Mutating a minibinder against a Gordonia lipoprotein

The target is a lipoprotein from the bacterium Gordonia, and the sequence used here may cover just one domain of it. The binding site is a patch of strands and loops that mixes hydrophobic side chains with histidines and other polar groups.

Target sequence: MRARAAVVLAASTACARPAPDSVDLVVNTAGLRTEVAPGSMQNWAADVSRGDVATVVAKCWTVAPGYIRDRYFRDPTALAAIFAHRPTPAQAGVIWGDHTGPHGYVPWTEGRSDYPCPRVVLGAGERLYTDEYAGHLARRFILRSQGAPVNPGDTAAAYPMVCAFRPGPVTNVERADADRISVTREDLPHGDARWRARAGEVTVMLAIAPTDVCVQSAS

Starting minibinder, 64 residues: MSREEFEEELAEFLRNFLARHSGKKYKDFEDWTLEDLLRAFIPEMIYMTNEDYQEFKRILKKMQ

Modelled complex:
Amino acid sequence: MRARAAVVLAASTACARPAPDSVDLVVNTAGLRTEVAPGSMQNWAADVSRGDVATVVAKCWTVAPGYIRDRYFRDPTALAAIFAHRPTPAQAGVIWGDHTGPHGYVPWTEGRSDYPCPRVVLGAGERLYTDEYAGHLARRFILRSQGAPVNPGDTAAAYPMVCAFRPGPVTNVERADADRISVTREDLPHGDARWRARAGEVTVMLAIAPTDVCVQSAS
Amino acid sequence: MSREEFEEELAEFLRNFLARHSGKKYKDFEDWTLEDLLRAFIPEMIYMTNEDYQEFKRILKKMQ
């Protein structure tokens, strides 16, 4: 009995890991009016500042969990430096930092939410859209098509995913396995790319669009 | 305006846009076809400033 009690206390102590070191992430919103909902970026920043990966993964359902770990939690100092910049309103959203270097991008679809989830480039050689990002978009598309969206707010009206330009057929998505997606990227000329996301018998094709990655076809 | 004049004005916008946003020089795009310029433009459109967009719209209005 005493050995079990000591093990339980030691296990509890060993399982009580300190939070990762965090940096107080303060998002500069100078000059923004309605481009992001009031206080919305601070909701995201507060959870990131605490090192609360699980909460951010749950709330940022528009982006992949691996993207979140890599882009929000891998380098807190670099992330904080990006969002300390005065933001630049752009046609498609808001940009923090210099887009030829480390930067963040909040599309206007995210800016309307209470919890926008920025796309982030932390350093040289990184892509804005990773394989994990594309695979997660394919997963969201499959689940939405099957009537089991990852979040009730994940609707076609609020978050369009199908490419606007020359979409191909979408078939057999009811047969797709959203829990087992393998992604391969094909690099195309001039920085363009596409992804093949295989979900069991179904393959979802994804392309870069003017504002995001989009679903080109499924079969 | 003629189709050729429109296409050259659009190509000129795209060369300047890509030079500003890629760190390359205008002359690196000088021999690119309009198709090449448009293909490179799509992945960069999220970085378009409001000033870029107003110029882009100005050029597009000349198609009407």
């Amino acid at each position: 009995m005493r050995a079990r009690a000591a093990v339980v206390l030691a296990a509890s102590t060993a399982c009580a890991r300190p939070a990762p070191d965090s940096v107080d992430l303060v998002v500069n919103t100078a000059g923004l009016r309605t481009e992001v909902a009031p206080g919305s970026m601070q909701n995201w920043a507060a959870d990131v500042s605490r090192g609360d990966v699980a909460t951010v993964v749950a709330k940022c359902w528009t982006v992949a969990p691996g993207y979140i770990r890599d882009r929000y939690f891998r380098d807190p100092t670099a992330l904080a430096a990006i969002f300390a910049h005065r933001p630049t309103p752009a046609q498609a959203g808001v940009i923090w930092g210099d887009h030829t270097g480390p930067h963040g991008y909040v599309p206007w679809t995210e800016g309307r939410s209470d919890y926008p989830c920025p796309r982030v480039v932390l350093g040289a050689g990184e892509r804005l859209y990773t394989d994990e990002y594309a695979g997660h978009l394919a997963r969201r598309f499959i689940l939405r098509s099957q009537g089991a969206p990852v979040n009730p707010g994940d609707t076609a009206a609020a978050y369009p995913m199908v490419c606007a330009f020359r979409p191909g057929p979408v078939t057999n998505v009811e047969r797709a396995d959203a829990d087992r997606i393998s992604v391969t990227r094909e690099d195309l000329p001039h920085g363009d790319a596409r992804w093949r996301a295989r979900a069991g018998e179904v393959t979802v094709m994804l392309a870069i669009a003017p504002t995001d990655v989009c679903v080109q076809s499924a079969s | 305006m003629s189709r050729e004049e429109f296409e050259e004005e659009l190509a000129e916008f795209l060369r300047n846009f890509l030079a500003r946003h890629s760190g390359k020089k205008y002359k690196d795009f000088e021999d690119w076809t309009l198709e090449d310029l448009l293909r490179a433009f799509i992945p960069e459109m999220i970085y378009m400033t409001n000033e870029d967009y107003q110029e882009f719209k100005r050029i597009l209005k000349k198609m009407q």

Every structure and outcome described here comes from computation, and nothing has been measured in the laboratory.

In the starting model, the binder relies mainly on its third helix. Near one end of that helix, Asp36, Arg39 and Ala40 meet the target around His190 and Asp192. In the middle, Ile42, Pro43 and Met45 lie along target Ile208, Ala209 and Pro210. At the far end, binder Ile46 reaches target Tyr105 and Thr211, while binder Tyr47 meets target Ile95, His99 and His103. Elsewhere in the binder, His21 touches target His99, Trp32 touches target His190, and Met48 and Tyr53 lie against target Gln91.

Each trial makes a mutation in the baseline, meaning the best design so far, and is compared with it. A mutation is carried forward only if it ranks better.

1. A40L is strongly disfavored by the calculation. Binder Ala40, in helix 3, rests its methyl group against target His190, and with leucine there the binder can no longer be placed reliably on the target. An alanine at an interface often marks a close approach, so the likely problem is too little room for a larger side chain. The baseline is unchanged.

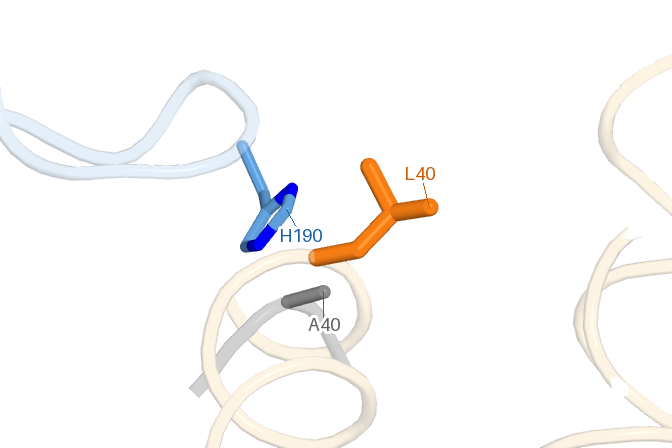
A40L beside target His190, with the old side chain in gray, the new one in orange and the target's residues in blue. These views use one predicted model apiece and draw its polar contacts as dashes; the discussion ignores those that don't recur across predictions.

2. M45A ranks about level with the baseline. Methionine at this helix 3 position touches target Pro210, and alanine does too. Elsewhere, binder His21 loses a hydrogen bond to target His99, and binder Pro43 loses contact with target Ile208, at no clear cost. The long methionine side chain seems to add little, but with no gain from trimming it, Met45 stays.

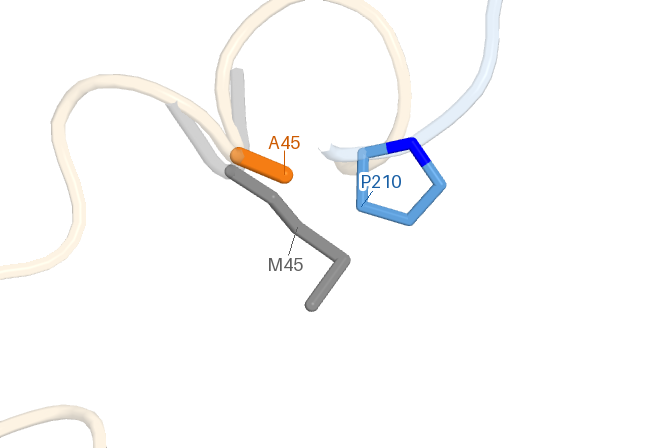
M45A shown with target Pro210.

3. Y53F makes no appreciable difference by the score. In helix 4, either ring lies against target Gln91. Phenylalanine is tyrosine without the hydroxyl, so this comparison suggests that the hydroxyl contributes little here. The baseline keeps Tyr53.

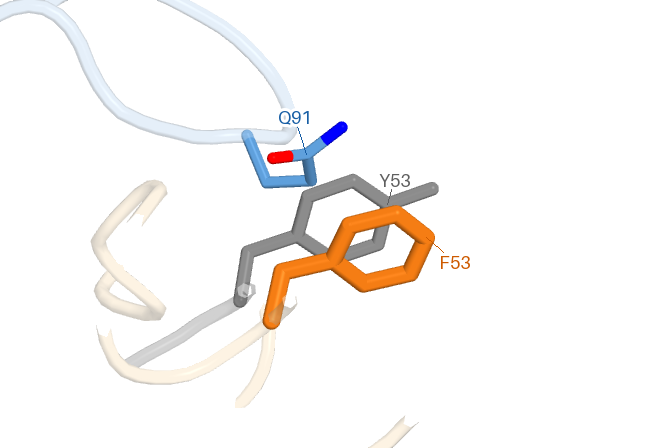
Y53F shown with target Gln91.

4. P43W brings a large predicted loss. Binder Pro43 sits in helix 3 against target Ile208, whereas the tryptophan variant has no dependable binding arrangement. Proline is usually a poor helix residue, but it is also compact and nonpolar, and a bulky indole probably cannot fit the same space. Pro43 is retained.

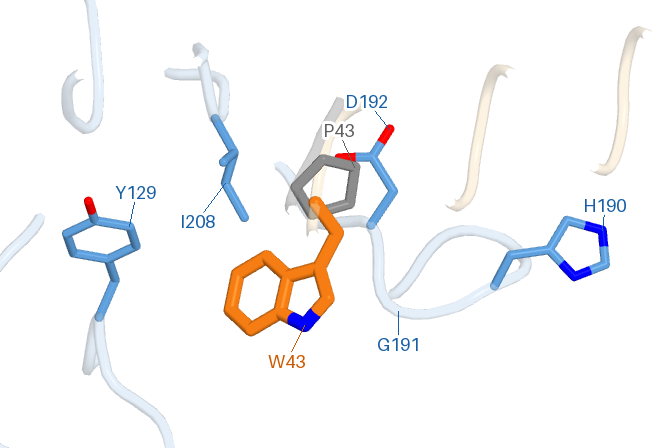
P43W among target Tyr129, His190, Gly191, Asp192 and Ile208.

5. E44K is favored by the calculation. Binder Glu44, in helix 3, only grazes target His99, and the lysine makes no consistent contact with the target, so direct contacts do not explain the gain. Reversing the charge might improve longer-range electrostatics or suit the binder's own fold. Lys44 joins the baseline.

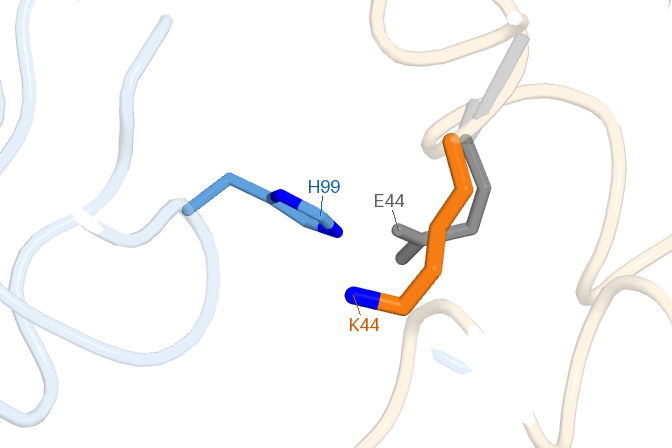
E44K shown with target His99.

6. I46P ranks far worse. In the baseline, Ile46 of helix 3 nestles against target Tyr105 and Thr211, and its backbone hydrogen-bonds to the backbone of target Pro210. With proline, the model cannot settle on a placement for the binder. Proline has no backbone NH to donate and lacks isoleucine's branched shape, either of which could matter. The mutation is dropped.

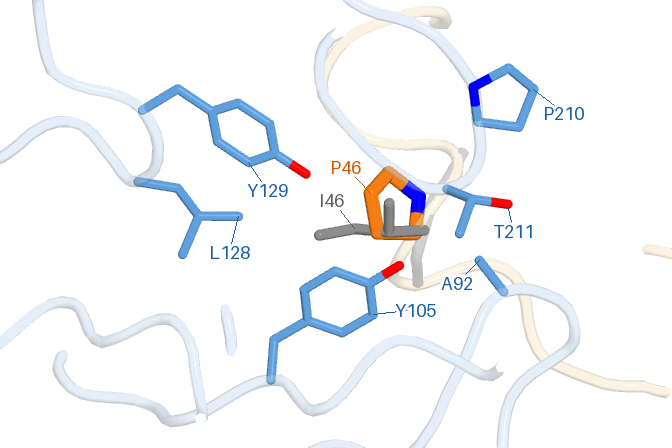
I46P among target Ala92, Tyr105, Leu128, Tyr129, Pro210 and Thr211.

7. I46M is far inferior by the score. The contacts of binder Ile46 with target Tyr105, Pro210 and Thr211 again give way to an uncertain complex. Methionine keeps both the backbone NH and a hydrophobic side chain, so those properties appear insufficient. Together with the proline result, this points to a preference for the shape of isoleucine, which stays.

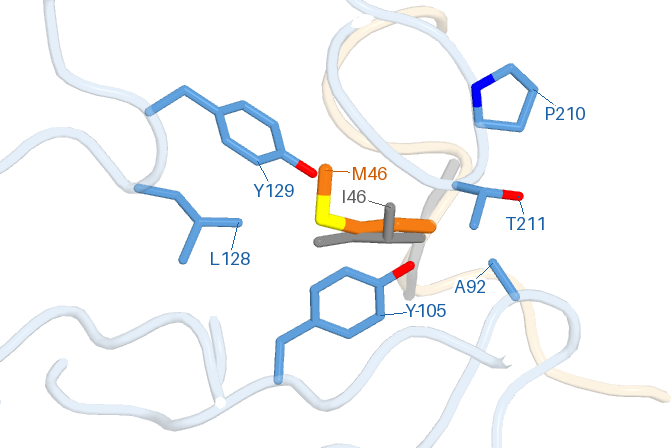
I46M among target Ala92, Tyr105, Leu128, Tyr129, Pro210 and Thr211.

8. D36E is a predicted loss. In this baseline, Asp36 of helix 3 makes only glancing contact with target His190, as does glutamate. The visible change is nearby, where binder Arg39 loses its salt bridge to target Asp192. The longer acid may disturb the arginine one helical turn away, which is a reason to inspect neighbors even after a conservative mutation. Asp36 is kept.

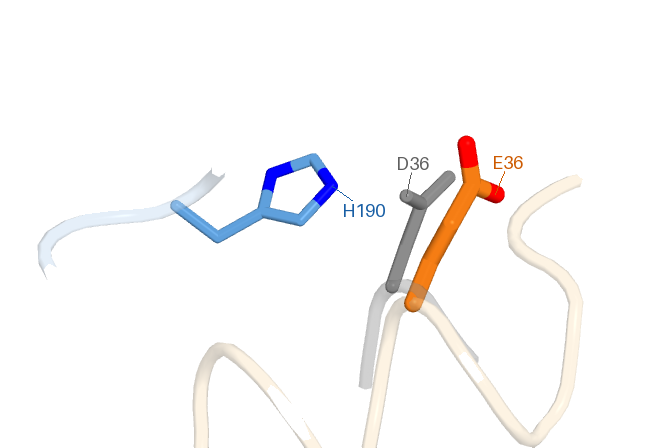
D36E shown with target His190.

9. A40V ranks far below the baseline. Where binder Ala40 fits against target His190, valine leaves the binder without a trustworthy position. Valine is smaller than leucine, so even modest extra bulk seems too much here, and its lower helix propensity may add to the cost. Alanine remains.

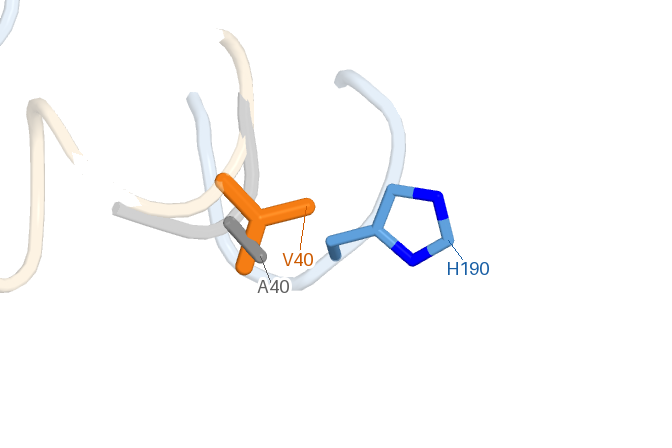
A40V shown with target His190.

10. H21Y is superior by the score. Binder His21, in helix 1, touches and hydrogen-bonds to target His99; tyrosine keeps the contact and bonds through its backbone. Helix 3 also adjusts: binder Pro43 gains contact with target Asp192, and binder Lys44 hydrogen-bonds to the backbone of target His190. Binder Ile42 trades target Ile208 for Ala209, while binder Ile46 loses its backbone bond to target Pro210. The gain may owe as much to this resettling as to the new ring. Tyr21 is carried forward with Lys44.

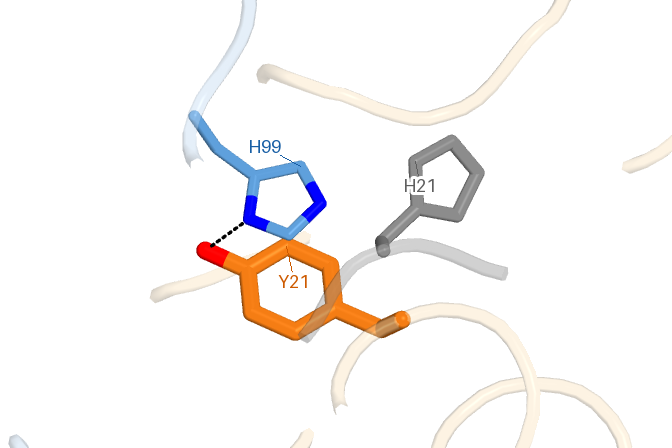
H21Y shown with target His99.

11. Y47L is heavily disfavored by the calculation. At the end of helix 3, binder Tyr47 lies against target Ile95, His99 and His103 and hydrogen-bonds to His103. The leucine variant yields no reliable complex. Leucine offers hydrophobic surface but has neither a flat ring nor a hydroxyl, and this trial cannot tell which omission matters more. Tyr47 stays.

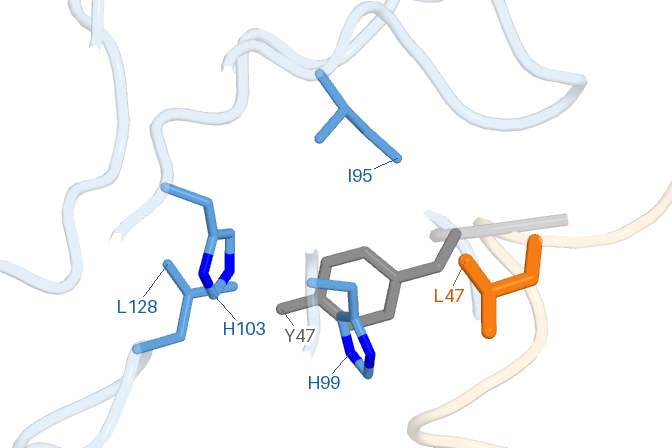
Y47L among target Ile95, His99, His103 and Leu128.

12. K44R ranks worse. Both lysine and arginine reach from helix 3 to hydrogen-bond with the backbone of target His190, and in the variant binder Asp36 also gains a hydrogen bond to that histidine. The contacts do not account for the loss, although it suggests that positive charge is not the whole benefit of lysine. The baseline keeps Lys44.

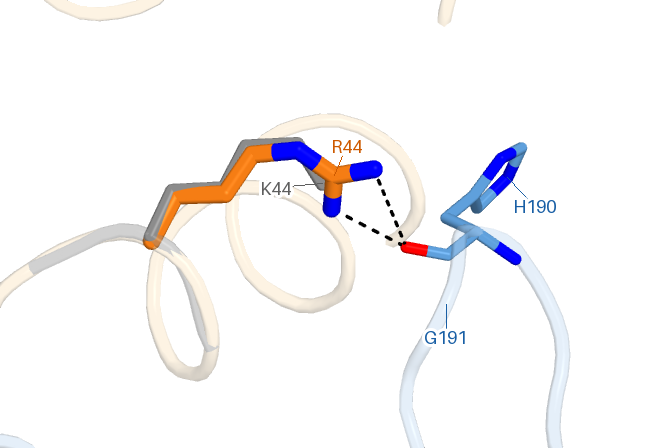
K44R shown with target His190 and Gly191.

13. P43E gives a large predicted loss. Binder Pro43 now touches target Gly191, Asp192 and Ile208, and with glutamate the binder's placement becomes uncertain. A carboxylate would plausibly be unwelcome between an aspartate and a hydrophobic side chain. Since tryptophan fares similarly, proline's compactness or its effect on the shape of helix 3 may be what counts. The baseline stands.

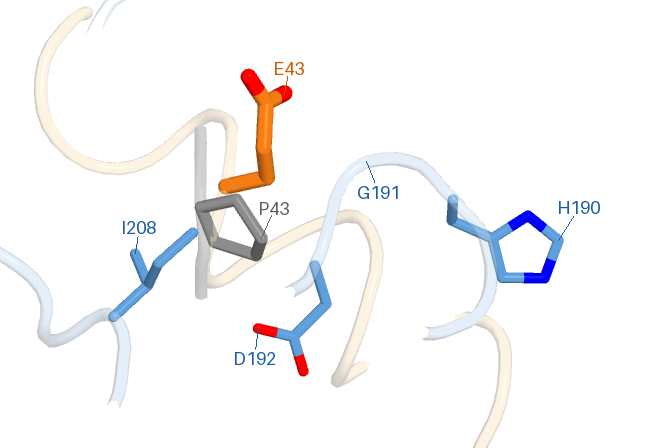
P43E among target His190, Gly191, Asp192 and Ile208.

14. R39H is a predicted gain. Binder Arg39, in helix 3, touches target Pro189 and forms a salt bridge with Asp192, but it also lies near the positive charge of target Arg194. Histidine keeps contact with Pro189 and Asp192, hydrogen-bonds to the latter and also reaches target Leu188. Elsewhere, binder Asp36 gains a hydrogen bond to target His190, binder Ile42 regains target Ile208, and binder Lys44 loses its bond to the His190 backbone. A mostly neutral ring may satisfy the aspartate while avoiding repulsion from Arg194. His39 enters the baseline alongside Tyr21 and Lys44.

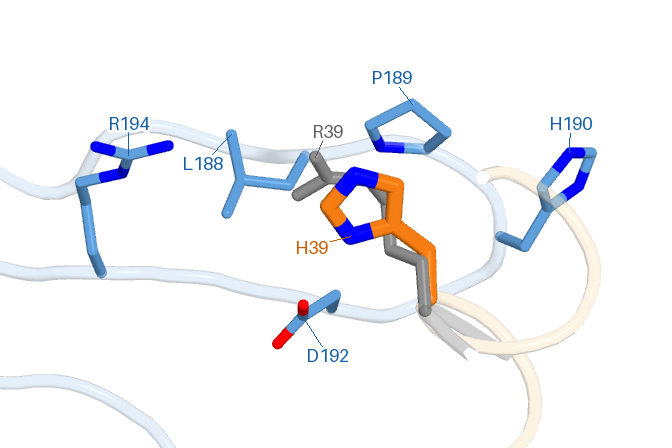
R39H among target Leu188, Pro189, His190, Asp192 and Arg194.

15. M48F is much inferior by the score. This binder residue lies in the loop after helix 3, and its backbone hydrogen-bonds to the backbone of target Gln91 with either side chain. Binder Met45, however, loses its own backbone bond to Gln91. A rigid ring may shift a segment that accommodates flexible methionine, though the lost bond may not explain so large a drop. Met48 is retained.

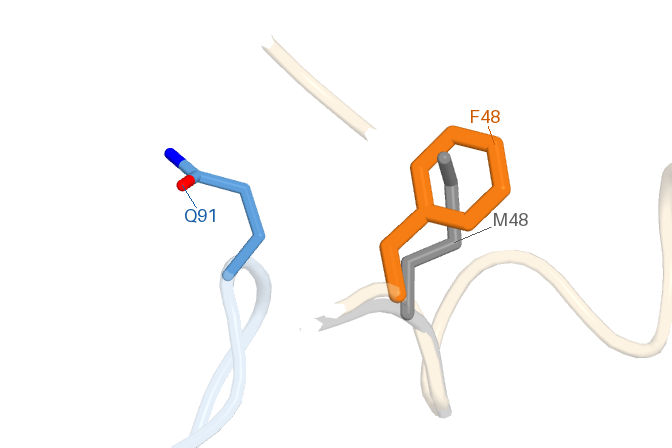
M48F shown with target Gln91.

16. I46P, made in the current baseline, is disfavored by the calculation. Binder Ile46 now contacts target Ala92, Tyr105 and Thr211. This time the proline variant can be placed on the target, but the proline touches only Tyr105. The reduced contact supports the idea that isoleucine's shape fills this spot, and Ile46 stays.

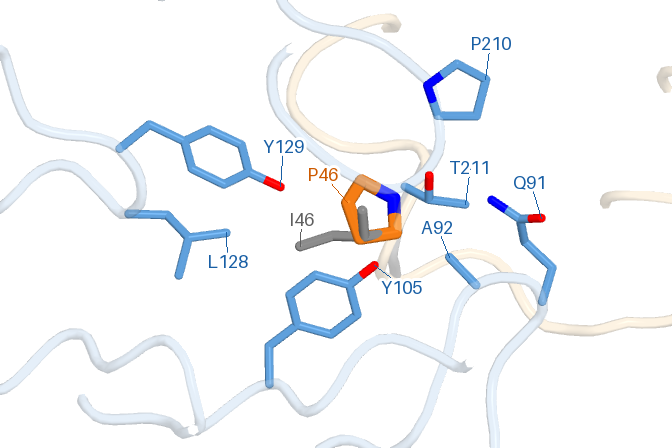
I46P among target Gln91, Ala92, Tyr105, Leu128, Tyr129, Pro210 and Thr211.

17. Y21H, a return to the starting residue, leaves the ranking about the same. Binder Tyr21 rests against target His99; histidine keeps that contact and adds hydrogen bonding, while binder Met45 loses its backbone bond to target Gln91. These changes may offset each other, and tyrosine's earlier advantage appears to depend on the surrounding sequence. Tyr21 remains in the baseline.

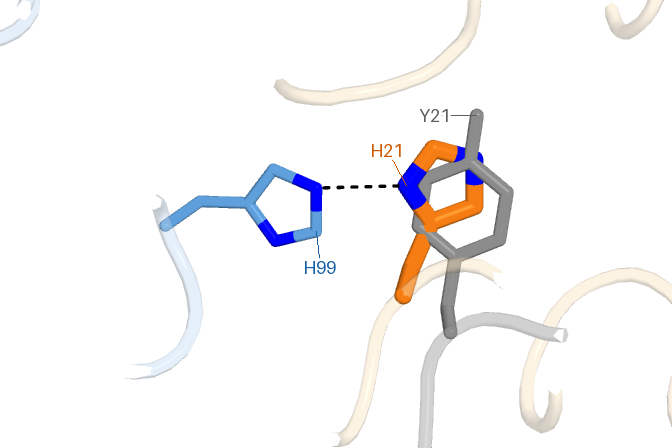
Y21H shown with target His99.

18. A40I ranks much worse. Isoleucine still touches target His190, as alanine does, but binder Asp36 loses its hydrogen bond to that histidine. A new hydrogen bond from binder Tyr21 to target His99 does not compensate. As with leucine and valine, crowding near His190 is the likely cause, and Ala40 is kept.

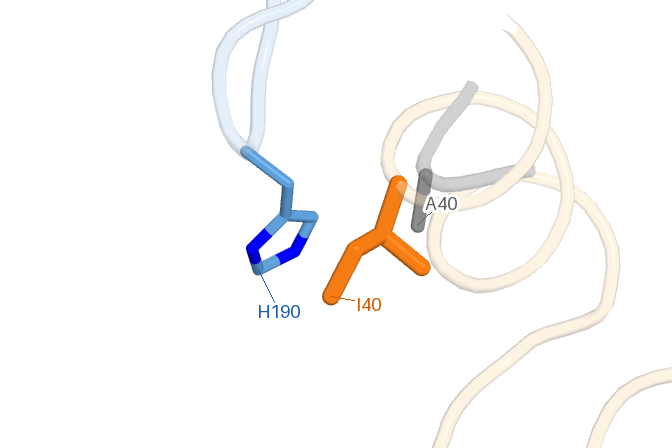
A40I shown with target His190.

The best design overall is H21Y/R39H/E44K. It ranks far better than the starting minibinder, and its interface is predicted with confidence.

Final sequence: MSREEFEEELAEFLRNFLARYSGKKYKDFEDWTLEDLLHAFIPKMIYMTNEDYQEFKRILKKMQ

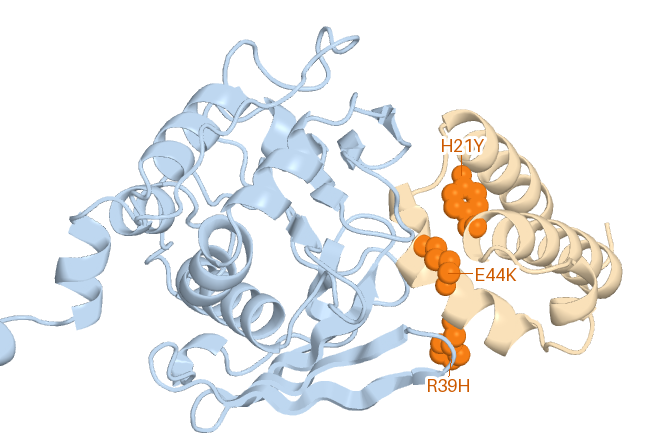
The whole final complex, with the target in pale blue, the binder in pale orange and the side chains that differ from the start as orange spheres.

Against this target, the predictions favor a closely fitted helix 3, with binder positions 40, 43, 46 and 47 carrying the interface. They favor a very small side chain, alanine, at 40 against target His190, and compact proline at 43 beside target Asp192 and Ile208. At 46 they prefer branched isoleucine against target Ala92, Tyr105 and Thr211. At 47 they prefer tyrosine, which meets target Ile95 and His99 and hydrogen-bonds to His103. In the following loop, flexible methionine suits position 48, where the binder's backbone pairs with that of target Gln91.

Among the binder's polar positions, the calculation favors histidine over arginine at 39, near target Asp192 and Arg194, and the shorter acid, aspartate, at 36. Lysine is preferred at 44, for reasons the contacts leave open. Other positions look more tolerant: 21 accepts tyrosine or histidine once His39 is present, and in the starting design 45 accepts alanine and 53 accepts phenylalanine.

For predicted affinity, the changes most worth avoiding are added bulk at 40, a large or acidic residue at 43, proline or methionine at 46, leucine at 47 and phenylalanine at 48. Several of these simply exchange one hydrophobic residue for another, which suggests that this site selects for side-chain shape as well as chemistry.